# Substitutions in a minibinder against a DUF6265 family protein

Target, a DUF6265 family protein: MRFLLAGAAALSLAASTGWAAEPTDPLAWYDGTWCTPVGPRQICERWGPPMAGLKVGTSQAVKDGKTVEIELVTIDISGPRAQVQVSINGRPPIPFAETARTATSMTFENPNHDYPQRIRYWREGELLKAEISMLDGSRANGWSYTRVQ

Starting binder: EKELLYYEGDFLSFAAAWLVKSLKGMSPYEQRFLLIQIEDIFDEVYFEMTAKGVKDKDKIIEEQVKRVKEHPDINVDEEDLRKVAKYYLERK

Modelled complex:
């Protein structure tokens, strides 16, 4: 009588194979509290890591010591292309779909919106840069954020 | 003659009322963004000129109007824009 050595292999399933790595957040470079320069108008965005593939963030604009606009933004990263919903002052959200991404940039577009049709965010050193435009890049408007403690 | 609707503390509401002809055919979101761009230009001019000691409101108004008219993507009626710039300064 021989053979019964197969059972020992089952005891070596420890650790490294039983745990799948958390999916990398492709937008982790966007996390933080980001503000435009101090001035009569200042905009701050607040972003954190996703829960269940959904990032939830806010934007708040202050003019002369008063809040004049808020945005609730969701970024669904659960699929192959991120899907963005932008709600301004509690109005029904406007959708934008990801059309391009790098390790430190993202582009979202809605060709059916009148303006903007394209939204871009990217990092330049310590800065977070934003630009809105038409699909072809015309009527571009941009601003910069710095990370706030 | 157009009667101004009085709005406490909100430049955008006043500017929308006075620039209504220039805003015709734009969506509400595009109108709001355009008005924000105008206010930001007015702020930049105001703080730049007052930091240099300029107090003459007419000089500030003309520079505000000039800088908005130089913007490649802003097309608004110049006389209506002057009225909006005057309103801006009255609240400073």
């Amino acid at each position: 009588m021989r053979f019964l050595l197969a059972g020992a292999a089952a005891l070596s399933l420890a650790a490294s194979t039983g745990w799948a790595a958390e999916p990398t957040d492709p937008l982790a470079w966007y996390d933080g509290t980001w503000c435009t320069p101090v001035g009569p108008r200042q905009i701050c965005e607040r972003w954190g890591p996703p829960m269940a593939g959904l990032k939830v963030g806010t934007s708040q604009a202050v003019k002369d010591g008063k809040t004049v606009e808020i945005e609730l933004v969701t970024i669904d990263i659960s699929g192959p292309r991120a899907q963005v919903q932008v709600s301004i002052n509690g109005r029904p959200p406007i959708p934008f779909a990801e059309t391009a991404r790098t390790a430190t940039s993202m582009t979202f577009e809605n060709p059916n919106h009148d303006y903007p049709q394209r939204i871009r965010y990217w990092r330049e050193g310590e800065l977070l840069k934003a630009e809105i435009s038409m699909l072809d890049g015309s009527r571009a408007n941009g601003w910069s954020y710095t990370r706030v403690q | 003659e157009k009667e101004l609707l009085y709005y406490e503390g909100d430049f955008l509401s006043f500017a929308a009322a006075w620039l209504v002809k220039s805003l015709k055919g734009m969506s509400p979101y595009e109108q709001r963004f355009l008005l924000i761009q105008i206010e930001d230009i007015f702020d930049e001019v105001y703080f730049e000129m007052t930091a240099k000691g300029v107090k003459d409101k007419d000089k500030i108004i003309e520079e505000q109007v000039k800088r908005v008219k130089e913007h490649p993507d802003i097309n608004v009626d110049e006389e209506d824009l002057r009225k909006v710039a005057k309103y801006y300064l009255e609240r400073k």

All structures and substitution effects described here are computed predictions, not measurements.

## Q64→L

Would the Q64→L design outcompete the reference, meaning the best design so far, for the target?

Prediction: No, plausibly it would lose to the starting binder. Binder Q64, in helix 3, has no steady target contact, yet with leucine the complex cannot be modelled reliably. The contacts do not explain this.

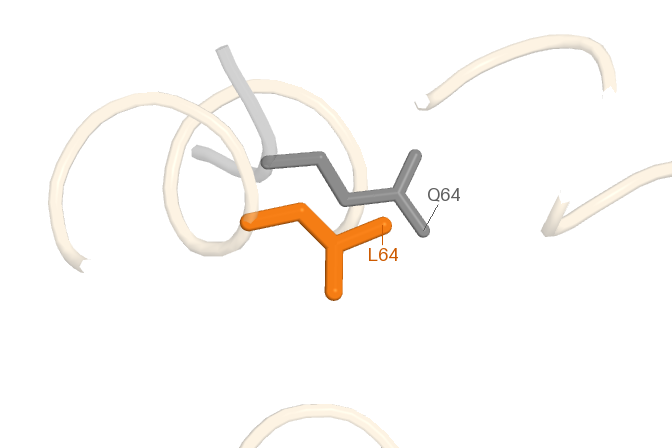
Q64→L, with the old side chain gray and the new one orange; target residues, blue in other close-ups, are too distant to appear. Each close-up shows one of several predicted models, with close polar atoms joined by dashes; the text follows the consensus of the predictions, so the two can differ.

## Q37→N + D40→Y

Does Q37→N + D40→Y strengthen the binder's hold on the target?

Prediction: No, modelled binding weakens. In helix 2, binder Q37 hydrogen-bonds to target N141, and D40 forms a salt bridge with target R41. The new design has no dependable placement, perhaps because asparagine has less reach or tyrosine lacks the charge.

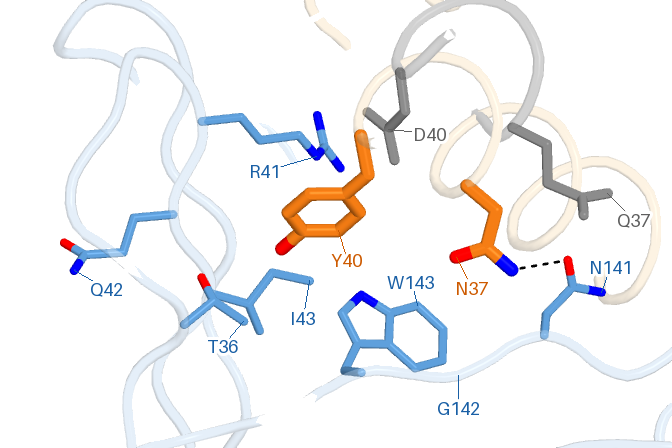
Q37→N + D40→Y near target R41, N141 and W143.

## N75→K

Would N75→K be a step backward for this binder?

Prediction: No, more like standing still. Neither side chain steadily touches the target from this binder loop, which may be why the added charge matters little. The reference stays.

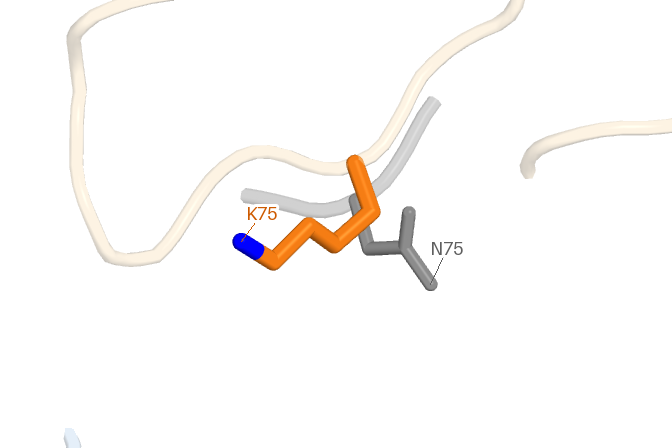
N75→K, with no target residue close enough to draw.

## E39→Q + K92→R

Would the E39→Q + K92→R design outcompete the reference?

Prediction: No, it would probably lose. Binder E39, in helix 2, forms salt bridges with target R41 and K63, while the binder's terminal K92 sits near the like-charged target K63. The substitutions remove the acid but keep that positive charge, which may explain why the docking becomes uncertain.

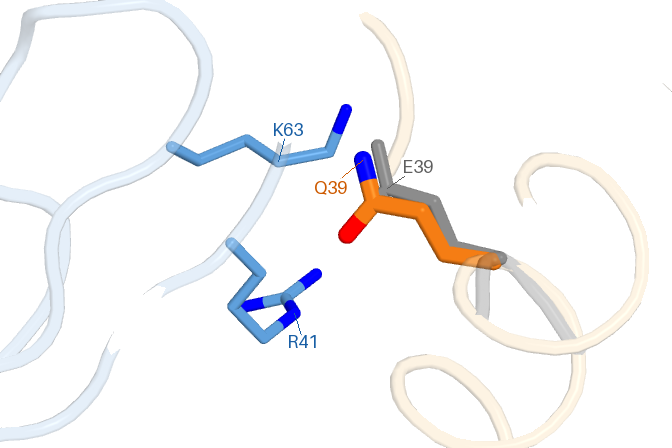
E39→Q laid onto the reference pose, beside target R41 and K63.

## D40→M + D43→P

Does D40→M + D43→P tighten the binder's grip?

Prediction: No, binding is expected to weaken. Binder D40 pairs with target R41, while D43 pairs with target K63 and rests against target P40. No convincing complex emerges after the change. Both charges disappear, and proline may also disrupt helix 2.

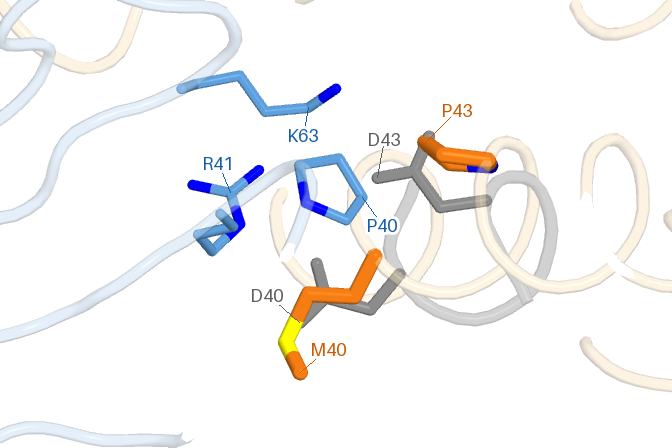
D40→M + D43→P laid onto the reference pose, with target P40, R41 and K63.

## S27→A

Would S27→A be a step backward?

Prediction: No, a large step forward, and this design becomes the reference. Binder S27, in a loop, touches and hydrogen-bonds to target D114. Alanine gives up the bond but nestles against both target D114 and Y115, suggesting that a small nonpolar group suits the spot beside this aromatic ring. Elsewhere, binder F33 trades target Y115 for W143, and binder Y29 loses contact with target H113.

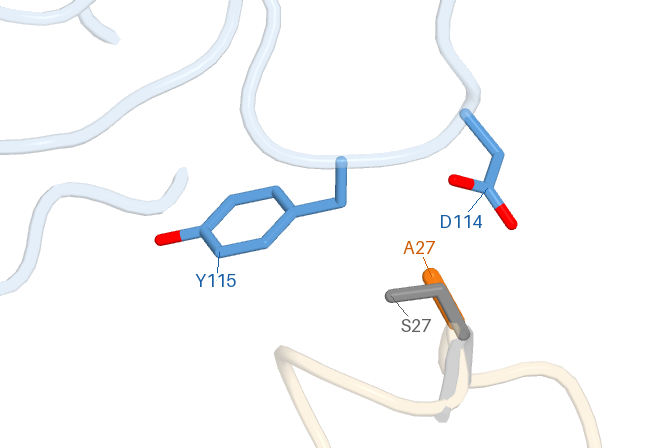
S27→A beside target D114 and Y115, with the old binder laid onto the new pose.

## E30→Q + R32→K

Would the E30→Q + R32→K design beat the reference to the target?

Prediction: No, plausibly it would lose by a wide margin. In helix 2, binder E30 lies against target Y115 and forms a salt bridge with target R139, while binder R32 pairs with target E69. The new design cannot be placed with confidence. Glutamine's missing charge or lysine's shorter reach could be responsible.

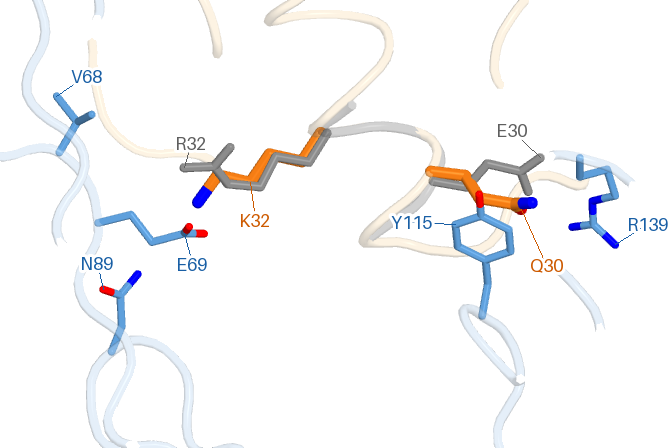
E30→Q + R32→K laid onto the reference pose, near target E69, Y115 and R139.

## Q37→K + F47→L

Does Q37→K + F47→L strengthen the binder's hold?

Prediction: Yes, modelled binding strengthens, and both helix 2 substitutions join the reference. Binder Q37 by now only grazes target N141, whereas the longer lysine hydrogen-bonds to it. Binder L47 meets target P40 as phenylalanine does. The regained bond may explain the gain, though neither substitution is tested alone.

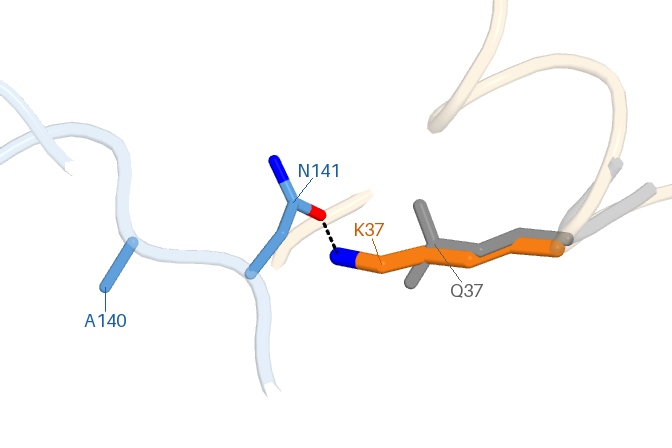
Q37→K beside target A140 and N141.

## F33→V + M49→L

Would F33→V + M49→L set this binder back?

Prediction: No, it is a step forward, and both helix 2 substitutions are kept. Binder F33 touches target I132, N141 and W143, while valine retains only N141. Position 49 has no steady target contact either way. Binder K37 gains packing against target N141, and binder Y29 loses a hydrogen bond to target E71. These contacts do not readily explain the improvement.

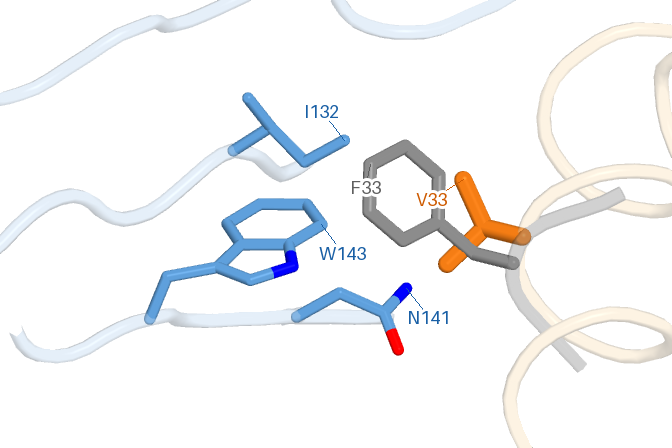
F33→V with target I132, N141 and W143.

## Q31→I

Would the Q31→I design outcompete the reference?

Prediction: Plausibly not; they look evenly matched, so the reference stands. Although binder position 31 lies in helix 2, neither its polar nor its nonpolar side chain steadily engages the target.

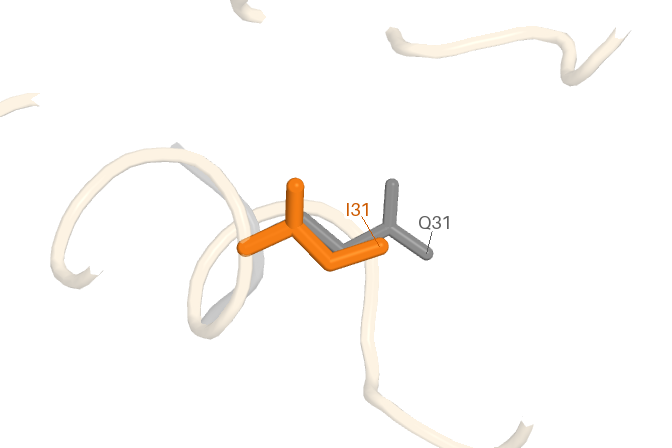
Q31→I, with no target residue near enough to show.

## I36→W + D43→E

Does I36→W + D43→E make the binder hold on more firmly?

Prediction: No, computed binding gets weaker. Binder I36 leans on target R41, and tryptophan adds target A61, V68 and E69. Binder E43 keeps aspartate's contacts with target P40 and K63 but approaches the negative target D64. Binder D40 gains packing against target R41, while binder L47 loses target P40. Repulsion or bulk may outweigh the added contacts.

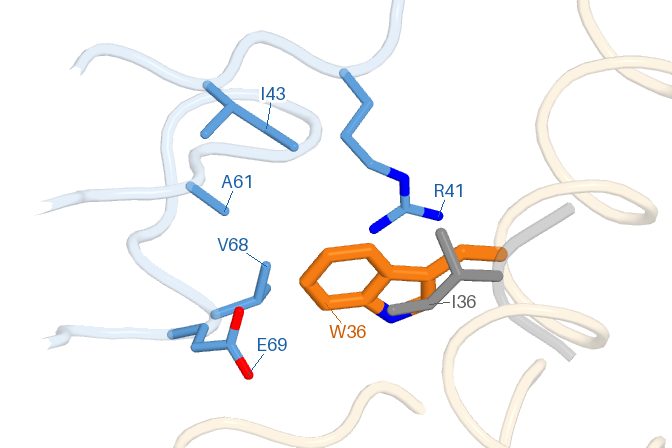
I36→W among target R41, A61, V68 and E69.

## A27→R + E30→D

Would A27→R + E30→D be a step backward?

Prediction: Yes, expected binding worsens sharply. Binder A27 fits against target D114 and Y115, and binder E30 reaches target Y115 and R139. Replacing both leaves no reliable bound arrangement. Arginine may crowd the site, or aspartate may be too short for the salt bridge.

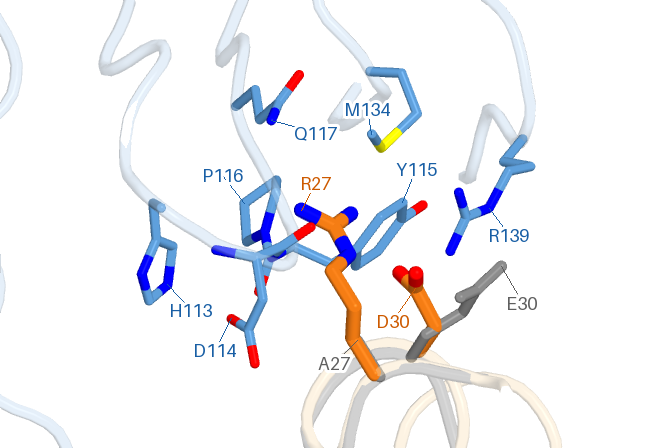
A27→R + E30→D laid onto the reference pose, near target D114, Y115 and R139.

## Y29→K + D43→L

Would the Y29→K + D43→L design win out over the reference?

Prediction: No, plausibly it would lose heavily. Binder Y29, in helix 2, covers target I88 and I132, while D43 contacts target P40 and K63. The new design's placement is uncertain. Lysine probably suits the hydrophobic patch poorly, and leucine cannot form the salt bridge to K63.

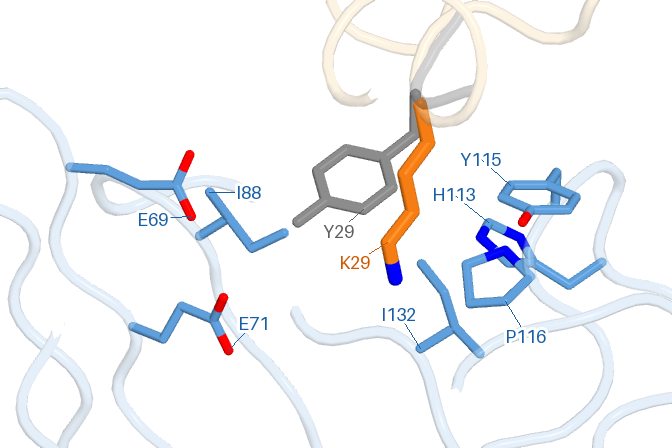
Y29→K laid onto the reference pose, near target I88, Y115 and I132.

## E8→Q + L47→F

Does E8→Q + L47→F strengthen the binder's hold?

Prediction: No, modelled binding stays roughly where it is, and the reference is unchanged. Binder E8, in a loop, hydrogen-bonds to target N89, whereas glutamine makes no steady contact. Binder F47 meets target P40 as leucine does, and binder K37 loses its packing against target N141. Both substituted positions appear tolerant, unless their effects cancel.

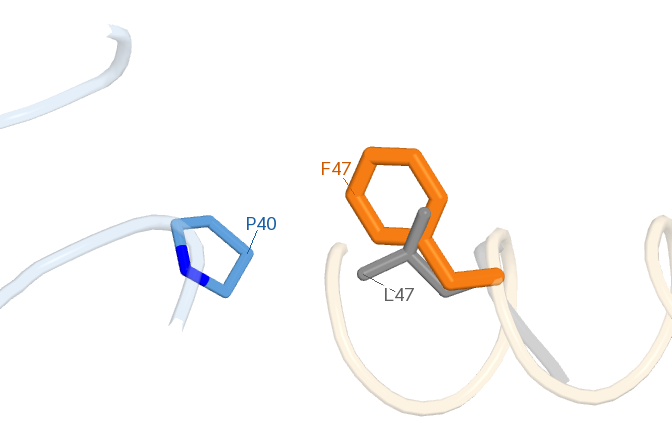
L47→F beside target P40.

## A27→H + Y29→F

Would A27→H + Y29→F set the binder back?

Prediction: Yes, computed binding worsens greatly. Binder H27 keeps alanine's contacts with target D114 and Y115 and adds a hydrogen bond to D114. Binder F29, lacking tyrosine's hydroxyl, keeps target I132 but leaves I88 for Y115 and P116. Binder K37 loses its packing against target N141. Histidine's bulk or the shifted ring may be the cost.

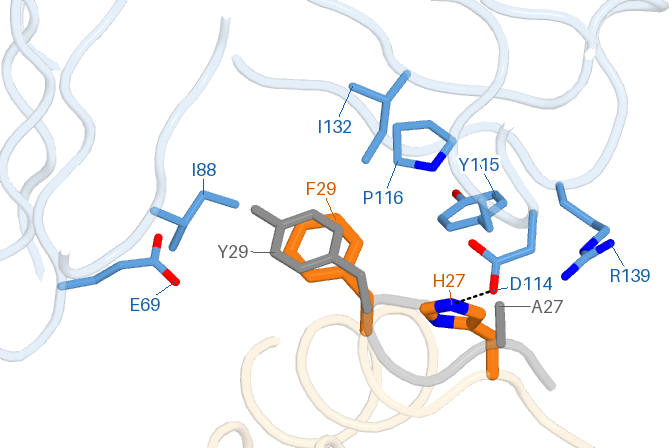
A27→H + Y29→F with target I88, D114, Y115, P116 and I132.

## V33→K + I36→F

Would the V33→K + I36→F design outcompete the reference?

Prediction: No, it would likely fall far behind. Binder V33 rests against target N141, and I36 against target R41. Their replacements yield no trustworthy complex, possibly because lysine brings charge near target I132 and W143, or because an aromatic ring fits poorly at binder position 36.

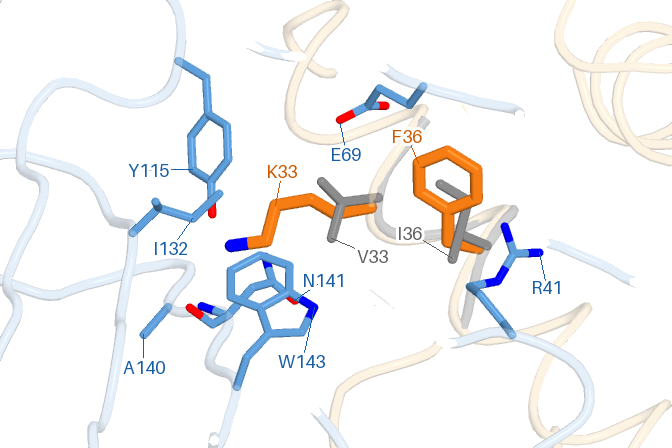
V33→K + I36→F laid onto the reference pose, near target R41, I132, N141 and W143.

## What the predictions favor

The best design carries S27→A + F33→V + Q37→K + F47→L + M49→L. Its interface is confidently modelled, and it is predicted to bind far better than the starting binder.

Final binder: EKELLYYEGDFLSFAAAWLVKSLKGMAPYEQRVLLIKIEDIFDEVYLELTAKGVKDKDKIIEEQVKRVKEHPDINVDEEDLRKVAKYYLERK

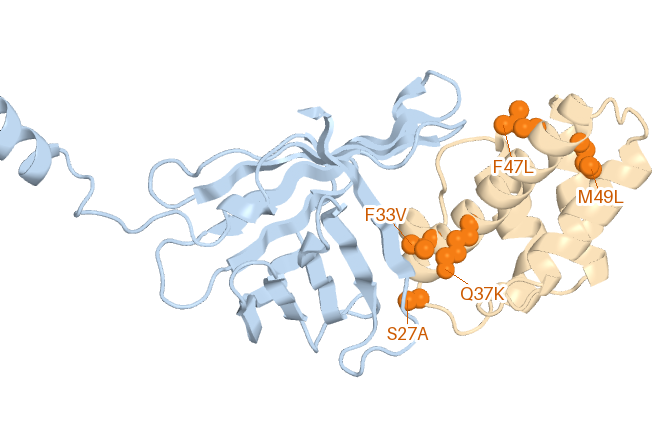
The final complex, with the target pale blue, the binder pale orange and side chains that differ from the start as orange spheres.

The predictions favor an interface carried by binder helix 2 and loop position 27, where alanine gives the only gain traceable to a single substitution. They favor complementary charges: binder E30 facing target R139, binder R32 facing target E69, and binder E39, D40 and D43 around target R41 and K63.

Between these charges, the favored binder residues are Y29 against target I88 and I132, compact V33 and hydrogen-bonding K37 at target N141, I36 against target R41, and leucine or phenylalanine at 47 against target P40.

The predictions argue against removing the interface acids, placing bulky residues at binder positions 27 or 36, putting lysine at 29 or 33, or introducing proline into helix 2. These cautions all come from paired substitutions, so each position's share remains an inference.